The target was RNA polymerase sigma70 factor from Tumebacillus, possibly a single domain of it, and the binder was an 80-residue miniprotein.

Target: MQESTSQEGIRLLFDEFSNDIYRYALFTLHDEAEAKDVVQEVFFRAFKQWENFRGESSYKTWLLSIARNYMYDLMRRRKTREKYLDHVPAPSVSTPNDFAEDMIVLRESLAQLKDSYRQVILLRHLEDLPVNEVADILGWTEGKVRTTLHRALKRLRELMEERG

Starting design: DDDDDDDDDDRERRKFRAFLRVVALLYVARFGPPAYYRLRDSDGSIEDFLVMFMGRRGFRDFRRSVLGDDDDDDDDDDDD

Here is the predicted structure of the unmutated complex.
């Protein structure tokens, strides 16, 4: 009977947060098929871990932590595709030209950042998590989050101005 | 002379606007084209756009963290 409660809980979380997980994965991996796989794996792991979740964090933060851990393993296993990360696919063609151009520049610039810079930016500003929750996911102090975020945003601004 | 003609304020605003645009585009990436049009059509109020997401104190902390140069920003925050 607990598996029926777990199934309902996971379904509600999927309805609410699956797009957040997909977006985070897409900006991390730069691959739509892999990002869809991350979404499915995250919710599978959340289902298996349902009874272990103690509410010490928000559901969103919990799911993003699962996503990051899984994607980190994926990136390590796909070392032969590191060159492929420099080739970021274009976003949707149905959007206005200015939006699409700005999003291409943003995604290409994020892809040029080292992983720690990209991750702190994505969690803090793409996913809009507060500093303490970003620190929990990354295993950092809040001070390290603030310092690294400052350096990361400065580097991202420089990269975007170069592509200008 | 009592207007907004400060050279230091103007230079600081240009630097800060560059950082604001970067972060605003991250929020646009989250929310999609309607947010982009709001940002683009908003005359010079990228700060109001970002305060909507960060809150006033969060925005002040963000400003301090991305500029990383002023150690006197919290000179009047403490109450007795």
């Amino acid at each position: 009977m607990q598996e029926s409660t777990s199934q309902e809980g996971i379904r509600l979380l999927f309805d609410e947060f699956s797009n957040d997980i997909y977006r985070y994965a897409l900006f991390t991996l730069h691959d739509e098929a892999e990002a869809k796989d991350v979404v499915q794996e995250v919710f599978f792991r959340a289902f298996k871990q349902w009874e272990n979740f103690r509410g010490e964090s928000s559901y969103k933060t919990w799911l993003l932590s699962i996503a990051r851990n899984y994607m980190y393993d994926l990136m390590r296993r796909r070392k032969t595709r590191e060159k492929y990360l420099d080739h970021v696919p274009a976003p949707s063609v149905s959007t206005p030209n200015d939006f699409a151009e700005d999003m291409i520049v943003l995604r290409e610039s994020l892809a040029q950042l080292k992983d720690s810079y990209r991750q702190v930016i994505l969690l803090r500003h793409l996913e809009d998590l507060p500093v303490n929750e970003v620190a929990d996911i990354l295993g950092w102090t809040e001070g390290k989050v603030r310092t690294t975020l400052h350096r990361a945003l400065k580097r991202l601004r420089e990269l975007m101005e170069e592509r200008g | 002379d009592d207007d907004d003609d400060d050279d230091d304020d103007d230079r600081e605003r240009r630097k800060f606007r560059a950082f604001l645009r970067v972060v605003a585009l991250l929020y646009v990436a989250r929310f999609g084209p309607p947010a982009y049009y709001r940002l683009r059509d908003s005359d010079g109020s990228i700060e109001d756009f970002l305060v909507m997401f960060m809150g006033r104190r969060g925005f002040r902390d963000f400003r301090r963290s991305v500029l990383g140069d002023d150690d006197d920003d919290d000179d009047d925050d403490d109450d007795d």

The binder lay mainly along its first helix. Its F19, V22, L25 and L26 covered a largely nonpolar target surface that included M103, L106, I121, L153 and L156, while its R21 paired with the target's D102. The second helix met the target's D98, F99 and D102, and the fourth reached H125 and H150. All structures and binding effects described here were computed rather than measured, and may be mistaken.

## Position 33

P33→E was expected to strengthen the complex. Both side chains packed against the target's F99, so the contacts did not explain the gain. Glutamate may have suited the second helix better, since it restores the backbone NH that proline lacks. This variant became the current lead.

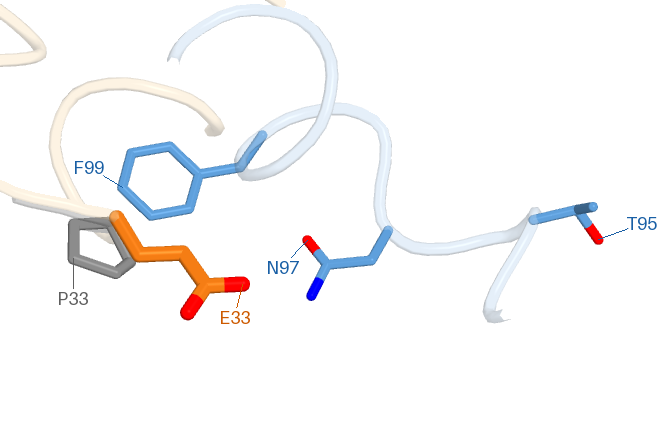
P33→E near the target's T95, N97 and F99, with the old side chain gray, the new one orange and target residues blue. Throughout, dashed lines are the polar contacts of just the one model drawn; only those that persist from model to model count as bonds in the text.

## Positions 18 and 33

With A18→E and E33→P, the predicted verdict was impairment. E18 kept alanine's contact with the target's R157 but brought a negative charge close to its E161. Repulsion was plausible, although restoring proline also undid the earlier gain and could alone have explained the loss.

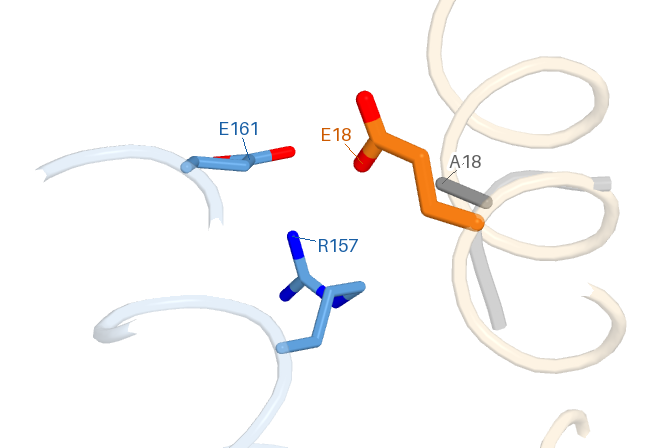
A18→E beside the target's R157 and E161.

## Positions 30 and 33

R30→V with E33→D strongly disfavored complex formation in the model. The binder could no longer be placed reliably. R30 had rested on the target's R23, close to the like charges of R23 and K60, but any relief from removing that repulsion did not rescue the pair of substitutions.

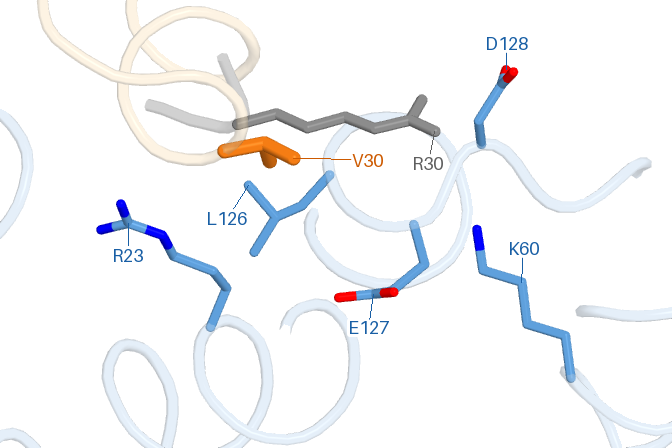
R30→V with the target's R23, K60, L126, E127 and D128.

## Position 37

With Y37→R, predicted binding held about steady. Tyrosine had only grazed the target's N97 and F99, and arginine found no lasting partner, suggesting that the position contributed little. The current lead stood.

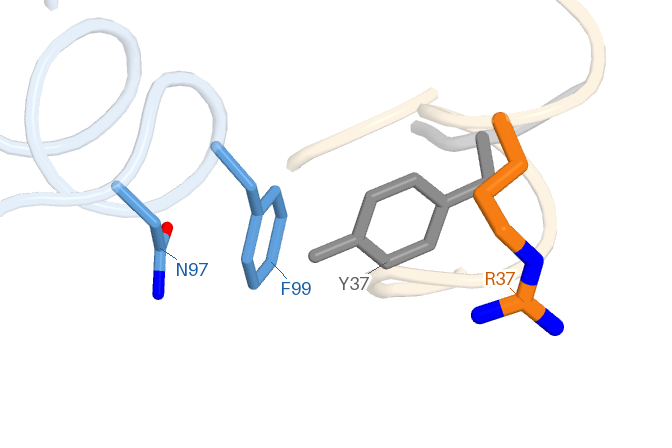
Y37→R near the target's N97 and F99.

## Position 21

The R21→S variant lost predicted affinity. Arginine had formed a salt bridge with the target's D102, whereas the short, neutral serine made no consistent contact. A new hydrogen bond from the binder's E33 to the target's N97 apparently could not replace the charge pair.

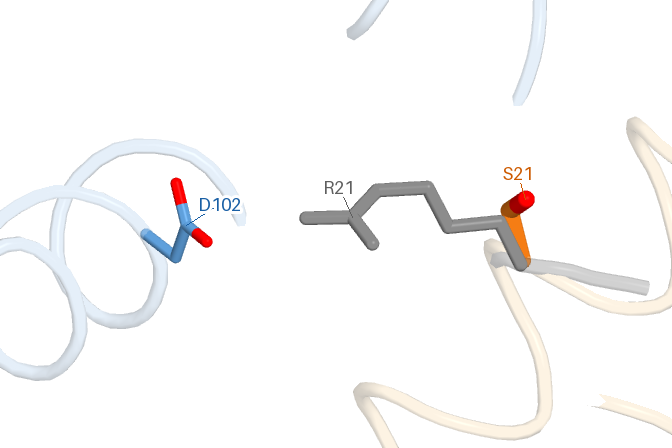
R21→S opposite the target's D102.

## Positions 19, 30 and 33

Together, F19→A, R30→Y and E33→Q seemed to diminish modelled affinity. Alanine gave up the ring's packing on the target's L153 and K154, and Q33 left F99. Y30 spread across the target's R23, Y24, F27, L122, L126 and E127, hydrogen-bonding to E127 and the Y24 backbone. The binder shifted, and its V23 lost the target's H125 and L153. New contacts thus came at the expense of established ones, though no single substitution could be blamed.

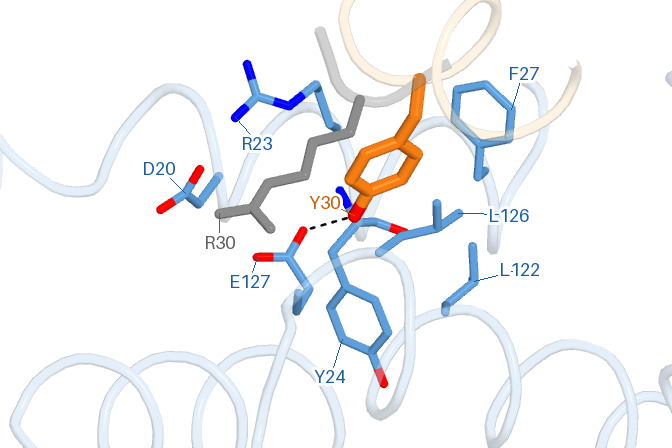
R30→Y among the target's D20, R23, Y24, F27, L122, L126 and E127.

## Positions 30 and 71

R30→V with D71→Y was expected to weaken the complex severely. Again no dependable binding arrangement emerged. The binder's D71 had no regular partner, so suspicion fell on the valine common to both unplaced variants, although it was never tested alone. Short and β-branched, it may have lacked the reach of arginine or tyrosine.

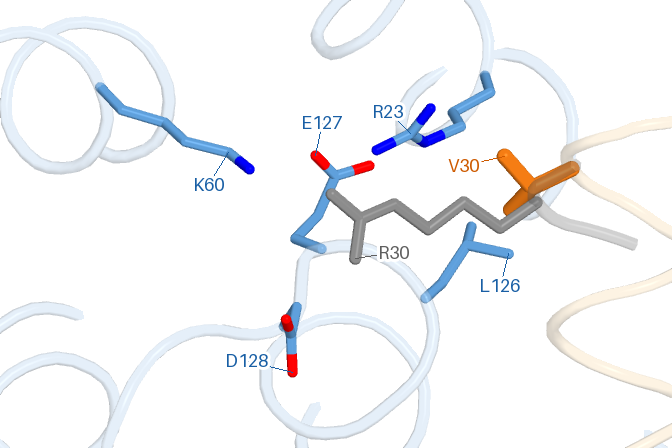
R30→V shown with the target's R23, K60, L126, E127 and D128.

## Position 33 revisited

For E33→D alone, the computed verdict was impairment. One methylene shorter, aspartate only brushed the target's F99, and the target's D102 lost packing from the binder's Y36 while gaining it from L25. Negative charge was evidently insufficient here. Glutamate's length and greater helix propensity may both have mattered.

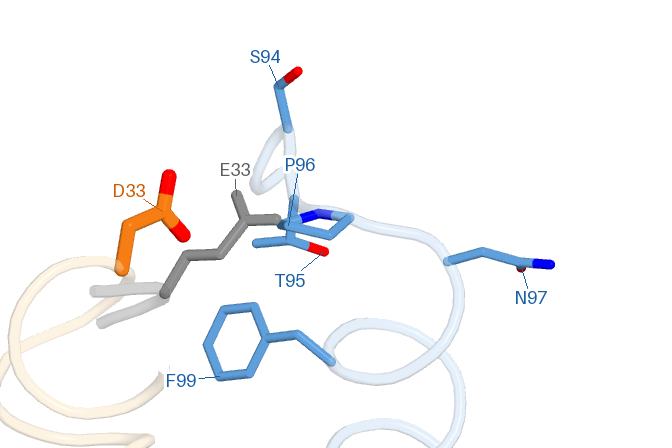
E33→D near the target's S94, T95, P96, N97 and F99.

## Positions 21, 26 and 66

R21→Y, L26→V and V66→W together disfavored complex formation in the model. Tyrosine reduced the salt bridge with the target's D102 to a hydrogen bond. V26 kept the target's L106 and H125 but traded I121 for L126, while W66 packed on H150 and K154. The lost charge pair echoed the serine variant, but the three effects could not be separated.

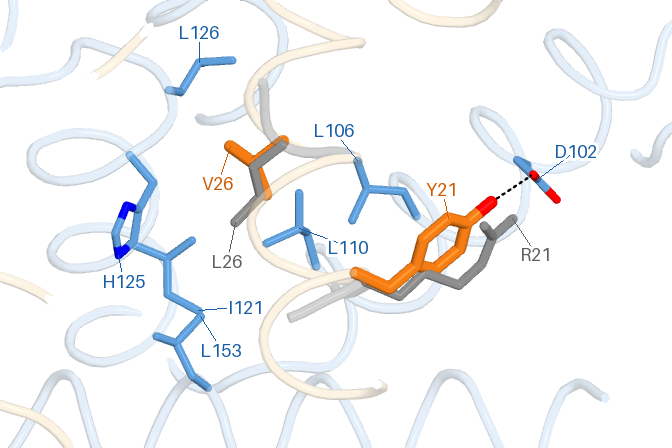
L26→V and R21→Y with the target's D102, L106, L110, I121, H125, L126 and L153.

## Position 75

With D75→A, predicted binding was essentially unchanged. Neither side chain in the binder's acidic tail held on to the target, so this charge appeared dispensable. The current lead still carried only P33→E.

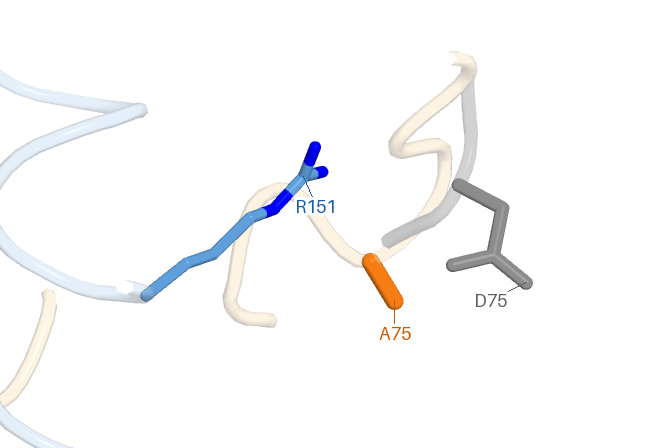
D75→A and the target's R151, with the old binder laid onto the new pose.

## Positions 19 and 23

The variant with F19→Y and V23→K gained predicted affinity. Tyrosine preserved the aromatic packing on the target's L153 and K154 and added R157. Where valine had only packed, on the target's H125 and L153, lysine hydrogen-bonded to both the side chain and backbone of H125 and formed a salt bridge with D128. A long cationic side chain plausibly suited this polar edge, although the credit belonged to the pair.

The binder's A18 also gained the target's E161, while its L26 and Y27 lost packing on H125 and D128, respectively. Both substitutions entered the current lead.

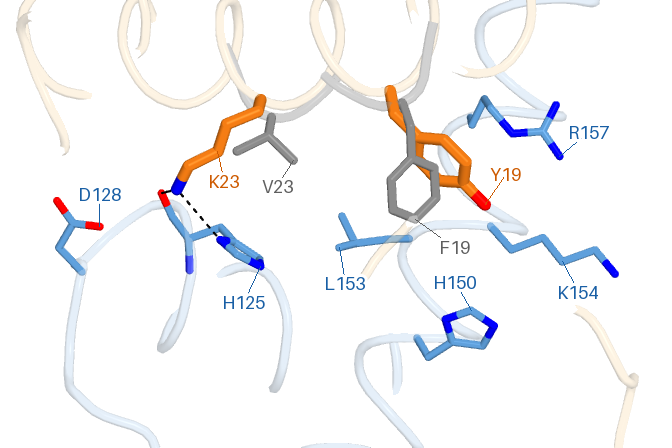
F19→Y and V23→K with the target's H125, D128, H150, L153, K154 and R157.

## Position 26

L26→H seemed to diminish modelled affinity sharply. Leucine had nestled against the target's L106 and I121, whereas the histidine variant found no reliable placement. A flat, polar imidazole probably fitted poorly among these aliphatic side chains, which offer it no hydrogen-bond partners.

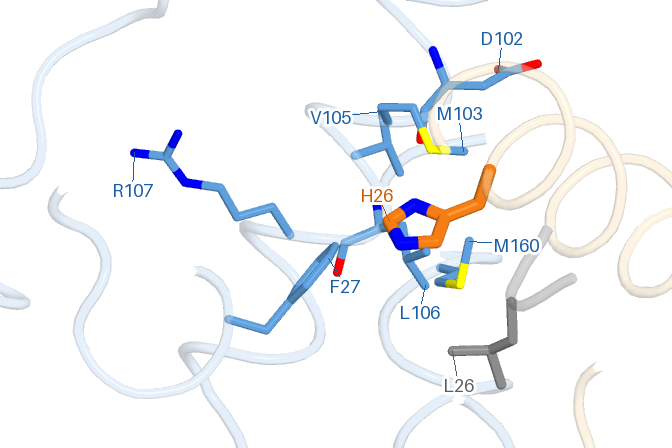
L26→H, laid onto the earlier design's pose, with the target's F27, D102, M103, V105, L106, R107 and M160.

## Positions 18 and 33 revisited

A18→S with E33→D was expected to weaken the complex greatly. Yet serine kept the target's R157 and hydrogen-bonded to E161, and D33 packed on F99 this time, so the contacts did not account for the loss. Aspartate had already been unfavorable alone, and both new residues support helices less well than those they replaced.

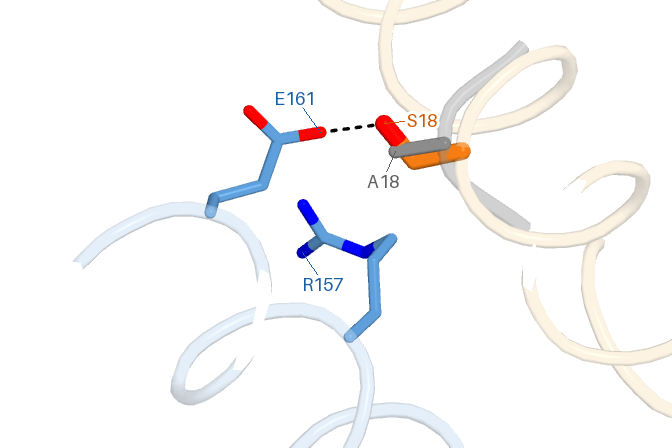
A18→S beside the target's R157 and E161.

## Positions 19 and 22

For Y19→M with V22→L, the predicted verdict was severe impairment. Methionine retained the target's L153 and R157 but lost K154. Leucine kept L156 and exchanged R157 for M160, and the binder's A18 parted from the target's E161. Both replacements were hydrophobic, which suggested that shape mattered here as well.

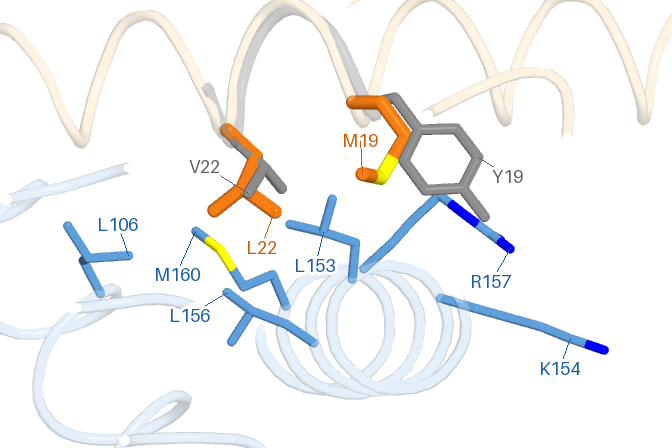
V22→L and Y19→M with the target's L106, L153, K154, L156, R157 and M160.

## Position 25

L25→P strongly disfavored complex formation in the model. Leucine had packed on the target's D102 and M103, and with proline no credible docked arrangement remained. Besides removing that packing, proline probably disrupted the backbone hydrogen bonding of the main binding helix.

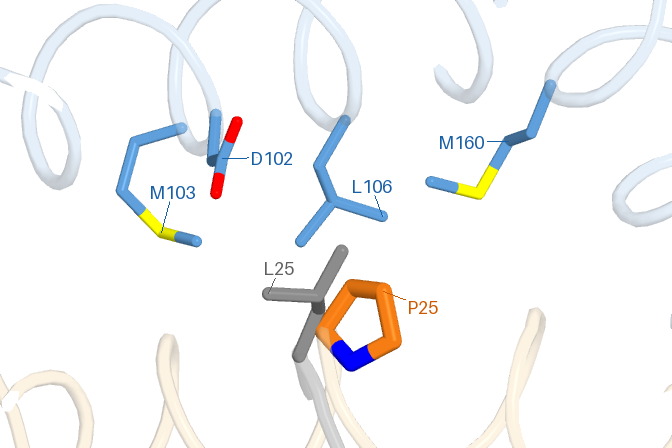
L25→P with the target's D102, M103, L106 and M160.

## Positions 6, 65 and 69

With D6→E, S65→Q and D69→N, predicted binding improved. Glutamine kept serine's backbone hydrogen bond with the target's H150, added a hydrogen bond to H125 and packed on L149 and L153. The binder's neighboring V66 also gained the target's L153. Positions 6 and 69 had no stable target contacts before or after, making Q65 the likeliest contributor, though it was not tested alone. All three were carried forward.

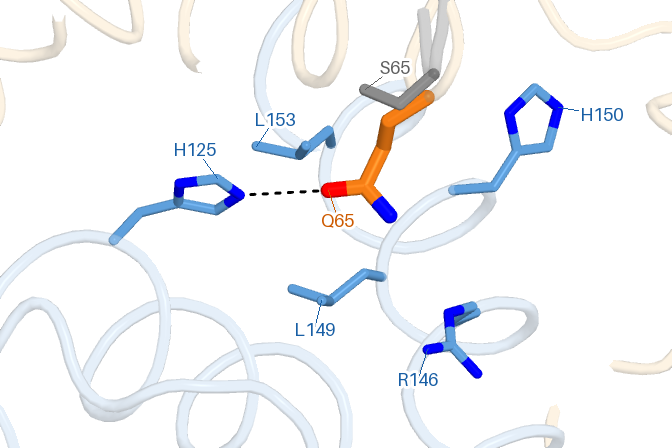
S65→Q among the target's H125, R146, L149, H150 and L153.

## The resulting design

The best design combined D6→E, F19→Y, V23→K, P33→E, S65→Q and D69→N. Its interface was modelled with confidence, and its predicted binding was far better than at the start. In this model, the target's D128 paired with the binder's R30 rather than K23, which kept its hydrogen bonds to H125.

Best design: DDDDDEDDDDRERRKFRAYLRVKALLYVARFGEPAYYRLRDSDGSIEDFLVMFMGRRGFRDFRRQVLGNDDDDDDDDDDD

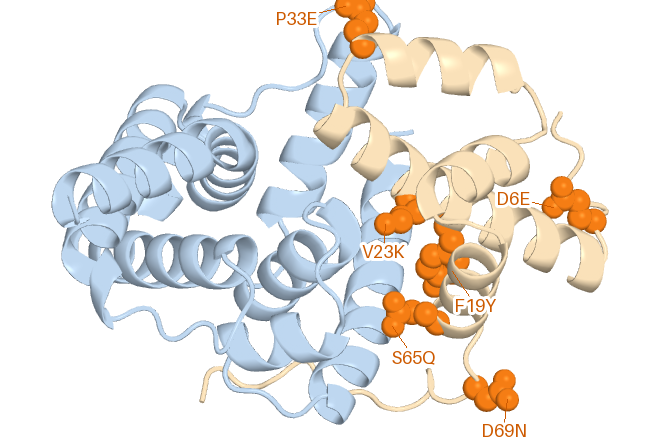
The whole final complex, with the target pale blue, the binder pale orange and the side chains that differ from the start as orange spheres.

## What the predictions favored

The predictions favored an unbroken first helix with closely fitted nonpolar side chains: leucine at 26 against the target's L106 and I121, leucine at 25 against M103, and, on evidence from combined substitutions, valine at 22 and an aromatic ring at 19 along the L153–R157 stretch.

Around this core they favored long polar side chains. The binder's R21 paired with the target's D102, its R30 with D128, and its K23 and Q65 both engaged H125. Glutamate was the best residue tried at 33, beside the target's F99, while Y36 and R40, never varied, held the region around the target's D98. Binder positions 37 and 75 tolerated the changes tried.

The predictions argued against proline at 25, histidine at 26, aspartate at 33 and loss of the positive charge at 21. Less directly, they discouraged valine at 30 and polar replacements for A18. Extra contacts were no guarantee of better predicted binding, particularly when established ones were lost.